Designing a minibinder for a hydrogenase expression/formation protein

The target is a hydrogenase expression/formation protein from Cellvibrionales, possibly just one domain of it.

Target sequence: MTLDTDIIFTTEQQKTTGNVLPLLHEIRHALDTLVDEKKPTIIDLRRIPLSADDEEKLETFLGTGEVRAEISALGPTVLQETLYSGVWIETHYNEHDEVMGKFITIATAPHILLAQDSDMEAGLTRLTHDLDTPLPSTGGSSPDDPPVEQR

Starting binder, 92 residues: MEITLYFNEEETDDELTIYASVLGAEPSKGIEEDSEEYRRMSRLNKRAVVRTMNQWLRDEGRTDVRFVEENVDIDIALTGNVYFRLTARKRR

Structure prediction before any mutation:
């Protein structure tokens, strides 16, 4: 089979970094964009051809920061801050503790941690309903209290 | 123009696997995933990496394994980085 256009590679064998080094540069670029433009990036690690050794080296380089969050929606999602502020490892598990997705999320905070508008509306409805249950009175309430919906 | 392909190999009794990558020059207007241009660039890169790694095998004196395009996994990032995995079973 003959190509109309040829791409010519010069090879360099890398025993210790594999596909880790170019991925780290991709992460650096994404973080630069976050700092400069406040634009987040999500890198899907399951799409990138990485060996198990590559994944280990990547995670070792990124390290473990001090913030960890866990979300139980549709199986656990674990978000682990790395040593690089704004760079997170996001792991999605199924009910059987198998990894279903893995991402490097470059953001001030991963968007999945944010309460969604519909969830907040449901939360307000639920809280409003629950407050129809009698609570200890603070005493001295006036029936003339002004409406508070001016926010 | 020559483009540096970085690679390493993992080998078992039955298989040789090459993990390889090309660093993008810089992010440009990206190629949309699943676009015709993405598919075209994917084919060009697969052909090139197979040719390159098969030449490397010849230079290493290997006659027991050969890569084909159908066994190449590729990802082309919006930054222009290209990541490859080539897998081939050894012939005895």

The site comprises a strand from Ile7 to Gln13, the following loop, a helix bearing Asn19, Pro22, Leu23 and Glu26, and the stretch from Arg47 to Ser51. All structures and binding outcomes here are computed predictions, not measurements.

Each variant is built from and compared with the current lead, initially the starting binder. Substituted residues are the binder's, and the partners they contact are the target's.

What does F7L/N81A do? Phe7 lies against Thr11, Glu12 and Gln13, and Asn81 hydrogen-bonds to the Pro22 backbone.

Result: A large predicted loss, with no reliable pose. Reduced packing or the missing hydrogen bond could be responsible.

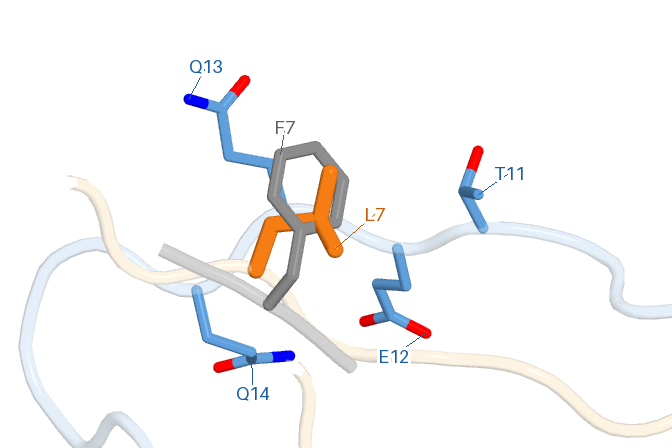
F7L overlaid on the earlier pose near Thr11 to Gln14, with the old side chain gray, the new orange and target residues blue. In every panel, a dashed line is a polar contact in that particular model; only those that persist from model to model count as bonds in the text.

How does N45L/Y83L fare? Asn45 grazes Ile7 and Phe9, while Tyr83 sits among Asn19, Pro22, Leu23, Ile48 and Pro49 and hydrogen-bonds to Glu26.

Result: The pair is predicted to be neutral and is not kept. Leu45 packs against Ile7, but Leu83 gives up Leu23, Glu26 and Ile48, so the effects may cancel.

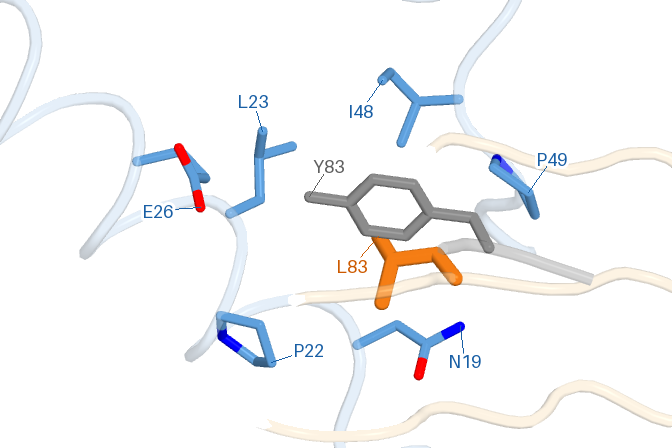
Y83L amid target Asn19, Pro22, Leu23, Glu26, Ile48 and Pro49.

What about I3Y/E33F/Y83H? Ile3 pairs with the target strand and touches Phe9, Glu33 forms a salt bridge with Arg47, and Tyr83 occupies the pocket around Pro22.

Result: This variant is predicted to weaken binding, and its placement is uncertain. Histidine may be too polar for the largely hydrophobic pocket, though any of the three could contribute.

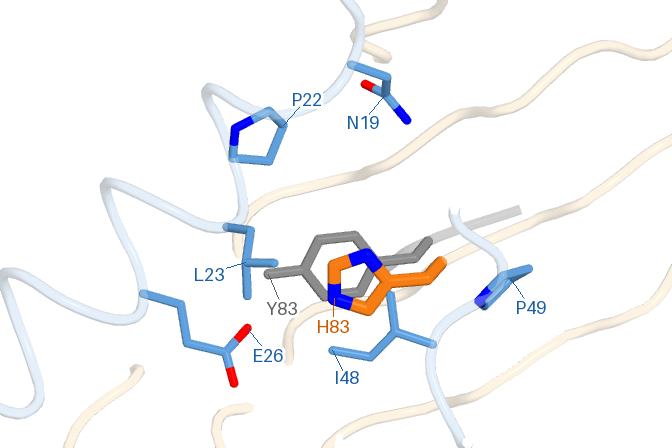
Y83H near target Pro22, Leu23, Glu26 and Pro49.

What follows from P27A/A48I/Y83R? Pro27 touches His29, helical Ala48 meets Ile7 and Phe9, and Tyr83 lies in the pocket.

Result: A predicted loss, again without a trustworthy pose. Burying a charge at 83 or crowding the strand at 48 are plausible causes.

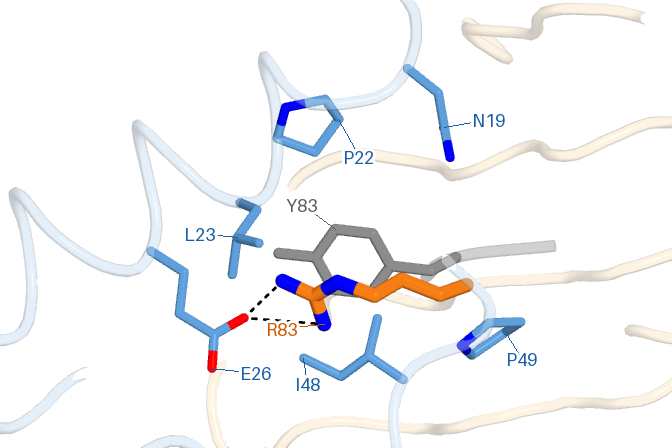
Y83R near target Pro22, Leu23, Ile48 and Pro49.

How does R40Y/N45L compare? Both positions are on the binder's helix, where Arg40 brushes Thr5 and Asn45 skims Ile7 and Phe9.

Result: A predicted gain makes this the current lead. Tyr40 rests on target Leu3 and Leu45 on Ile7, suggesting that nonpolar surface suits this face.

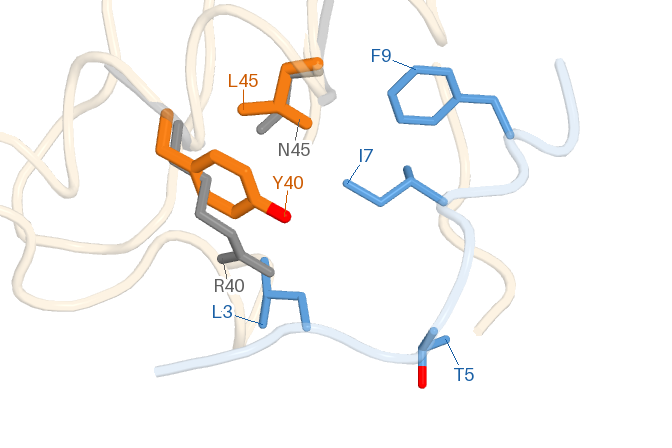
N45L and R40Y beside target Leu3, Thr5, Ile7 and Phe9.

What happens with D75Y/Y83F? Asp75 forms a salt bridge with Arg47 and touches Ile48, while Tyr83 hydrogen-bonds to Glu26 and the Pro22 backbone.

Result: The pair is predicted to strengthen binding and is carried forward. Tyr75 packs against Arg47 and Ile48, and Phe83 still fills the pocket. Binder Asp34 now pairs with Arg47 and binder Thr79 with Glu26, perhaps compensating for the polar groups removed.

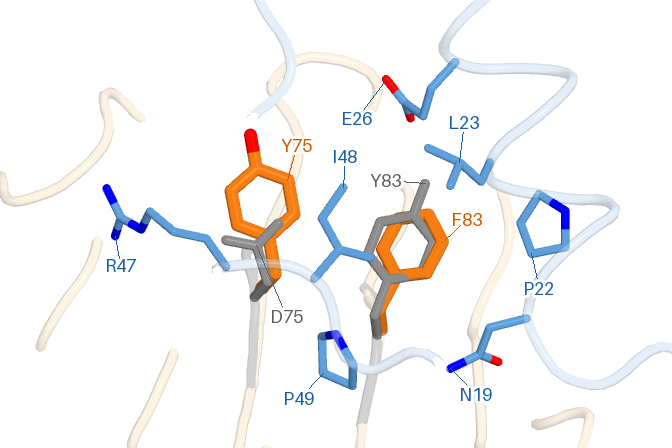
Y83F and D75Y with target Pro22, Glu26, Arg47 and Ile48.

What is the effect of N8F/A77D? Asn8 only brushes Gln14 and Gly18, and Ala77 lies at the edge of Glu26.

Result: It is predicted to be strongly deleterious. Phe8 reaches Lys15, Thr16 and Thr17, but Asp77 puts a negative charge beside Glu26, making repulsion the likelier cause.

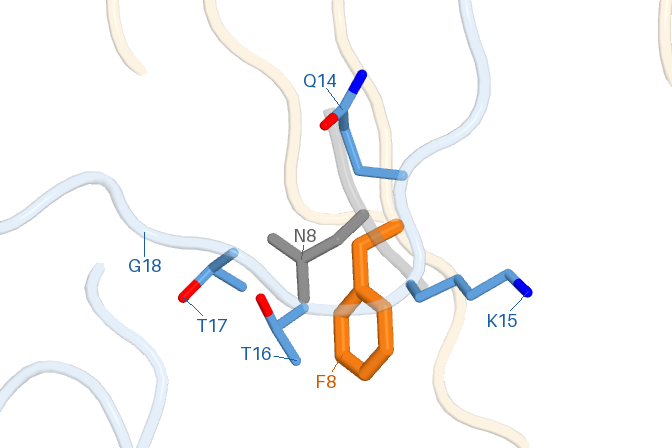
N8F beside the target loop from Gln14 to Gly18.

How does Y40V/Y75E perform? Tyr40 now has only light contact with target Leu3, while Tyr75 covers Arg47 and Ile48.

Result: Predicted binding weakens. Val40 makes no lasting contact. Glu75 forms a salt bridge with Arg47, but the ring's packing and binder Asp34's bridge disappear, apparently a poor exchange.

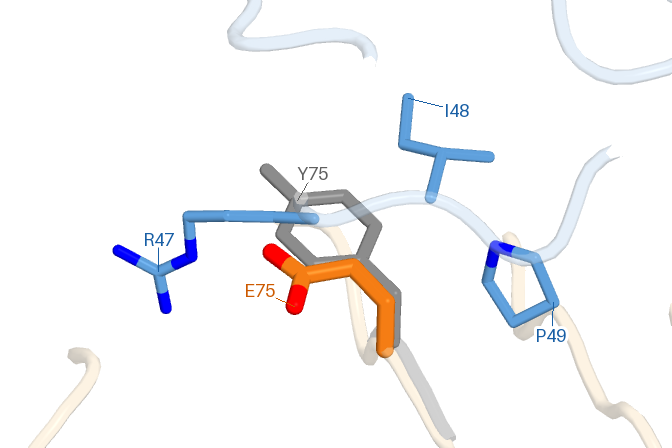
Y75E next to target Arg47, Ile48 and Pro49.

What does F7L/R51A bring? Phe7 rests along Thr11 to Gln13, and helical Arg51 hydrogen-bonds to the Ile7 backbone.

Result: A predicted loss. Leu7 preserves the backbone pairing but stops packing on Glu12, and Ala51 falls out of contact. Either could loosen the grip on the strand.

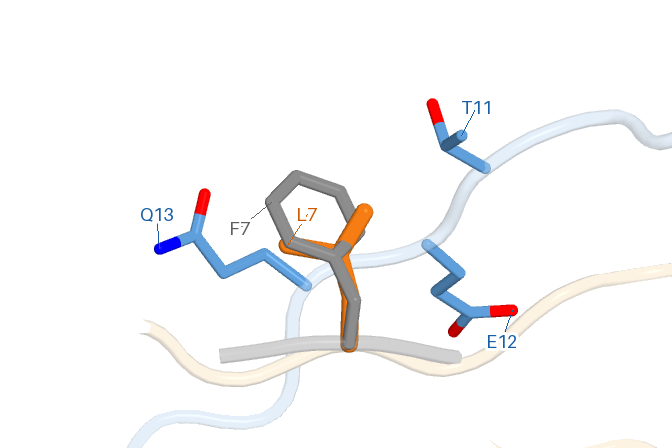
F7L along target Thr11, Glu12 and Gln13.

What about I3L/N8F/L23R? Ile3 pairs with Ile8 and Thr10 and touches Phe9, Asn8 grazes the loop, and binder Leu23 meets Pro22.

Result: The combination is predicted to be beneficial and becomes the current lead. Binder Leu3 keeps the same partners, Phe8 lies against Lys15 to Thr17, and Arg23 hydrogen-bonds to the Gly18 backbone. A firmer hold on the loop may explain this, and Phe8's presence here further implicates Asp77 in the earlier loss.

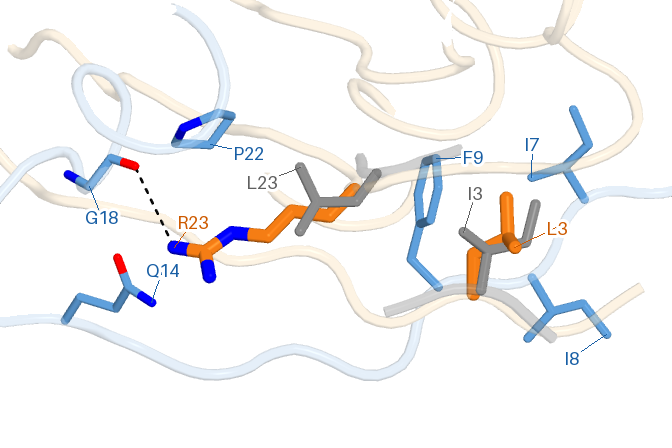
I3L and L23R with target Ile8, Phe9, Gly18 and Pro22.

How does D34Y/L45I/F84W fare? Asp34 pairs with Arg47, Leu45 packs against Ile7, and Phe84 skims Phe9 and Pro49.

Result: Predicted binding drops sharply. Tyr34 has no stable partner, while Ile45 and Trp84 hardly reach the target. Losing both a salt bridge and helix packing probably matters.

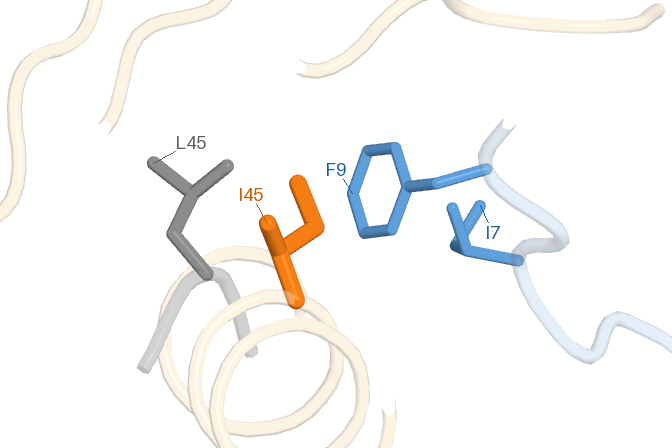
L45I beside target Ile7 and Phe9.

What comes of E2V/D34W/Y75L? Glu2 touches Ile8, Asp34 offers its charge to Arg47, and Tyr75 lies over Arg47 and Ile48.

Result: A large predicted loss, with no dependable pose. Removing two of Arg47's partners at once is a possible reason.

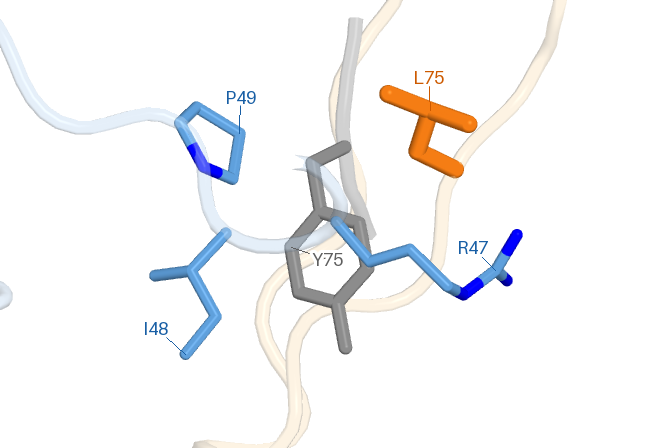
Y75L near target Arg47, Ile48 and Pro49.

What does R43K/A77L/F83H do? Arg43 brushes target Met1, Ala77 touches Glu26, and Phe83 fills the pocket.

Result: It is predicted to weaken binding greatly. Lys43 loses contact and Leu77 still meets Glu26. His83 hydrogen-bonds to Asn19 but leaves target Leu23 and Ile48, again suggesting that the pocket prefers a nonpolar ring.

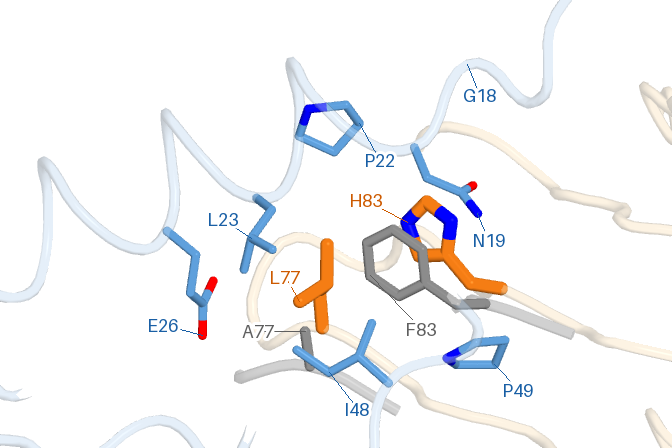
F83H and A77L with target Asn19, Leu23, Glu26 and Ile48.

How does S21N/Y40H/R43Y compare? Ser21 grazes Asn19, Tyr40 now packs on target Met1, and Arg43 lightly touches that same residue.

Result: A predicted gain, and all three join the current lead. Asn21 hydrogen-bonds to Asn19 and the Thr17 backbone. Since His40 only brushes target Leu3 and Tyr43 has no lasting partner, Asn21 is the likeliest contributor, though it is not tested alone.

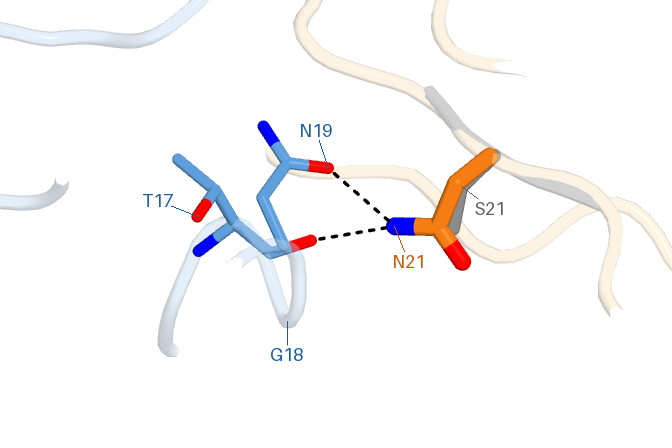
S21N beside target Thr17, Gly18 and Asn19.

What happens with L3N/F83W/F84L? Binder Leu3 pairs with Ile8 and Thr10 beside Phe9, Phe83 occupies the pocket, and Phe84 skims Phe9 and Pro49.

Result: The set is predicted to be strongly deleterious. Trp83 keeps the pocket contacts and Leu84 grazes Pro49, but Asn3 loses its backbone bond to Ile8, and binder Met1 also unpairs. The strand may be fraying.

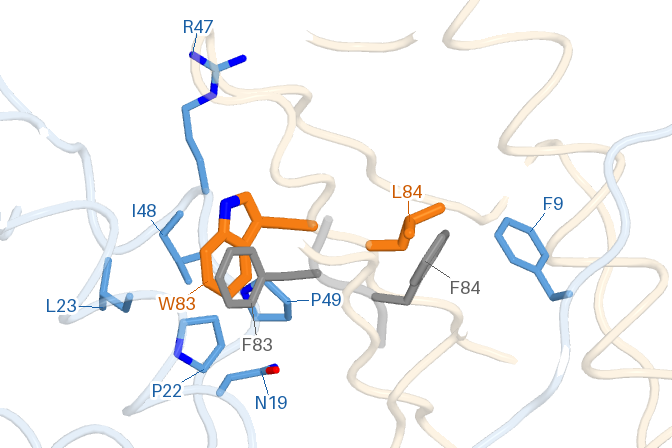
F83W and F84L with target Phe9, Pro22, Ile48 and Pro49.

What is the effect of L3F/R23F/A48M? Binder Leu3 touches Phe9, Arg23 hydrogen-bonds to the Gly18 backbone, and Ala48 sits against Ile7 and Phe9.

Result: A large predicted loss. Phe3 and Met48 both pack on Ile7 and Phe9, and Phe23 on Pro22 and His25. However, binder Arg51 and Asn21 lose their hydrogen bonds to the target backbone, as does position 23. Crowding and lost polar anchors may outweigh the added packing.

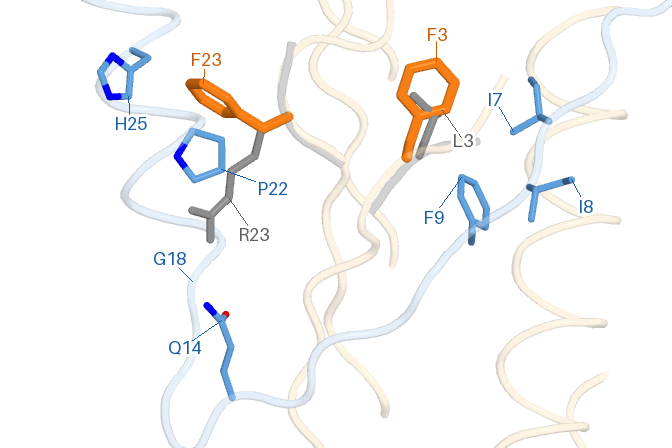
L3F and R23F with target Ile7, Phe9, Pro22 and His25.

The best design overall carries I3L/N8F/S21N/L23R/R40H/R43Y/N45L/D75Y/Y83F. It shows a large predicted gain over the start, and its interface is modelled with confidence.

Final sequence: MELTLYFFEEETDDELTIYANVRGAEPSKGIEEDSEEYRHMSYLLKRAVVRTMNQWLRDEGRTDVRFVEENVDIYIALTGNVFFRLTARKRR

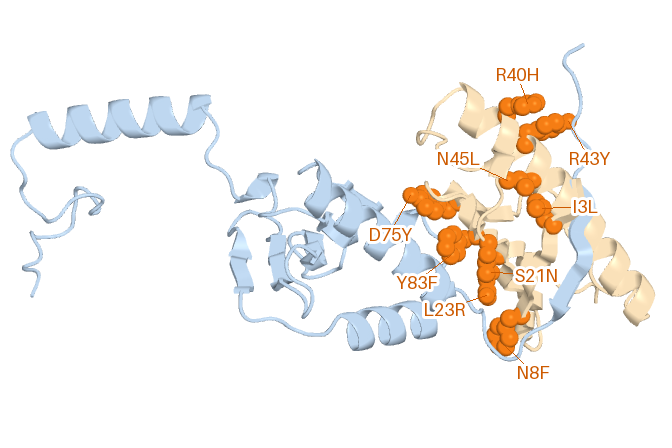
The final complex, with the target pale blue, the binder pale orange and substituted side chains as orange spheres.

So what does this target want? Because substitutions come in groups, individual preferences are inferences. The predictions favor a binder strand paired with target Asp6 to Gln14, with an aliphatic side chain at binder position 3 and phenylalanines at 7 and 8. On the binder's helix, they favor Leu45 and a small Ala48 against target Ile7 and Phe9, with Arg51 bonding to the backbone. Binder Asn21 and Arg23 supply hydrogen bonds to the target loop, and a nonpolar Phe83 suits the pocket around target Pro22. Target Arg47 appears best served by binder Tyr75 together with acidic Glu33 and Asp34.

The predictions disfavor a negative charge near target Glu26, histidine or arginine at binder position 83, extra bulk at 48, and exchanging Asp34 for an aromatic residue.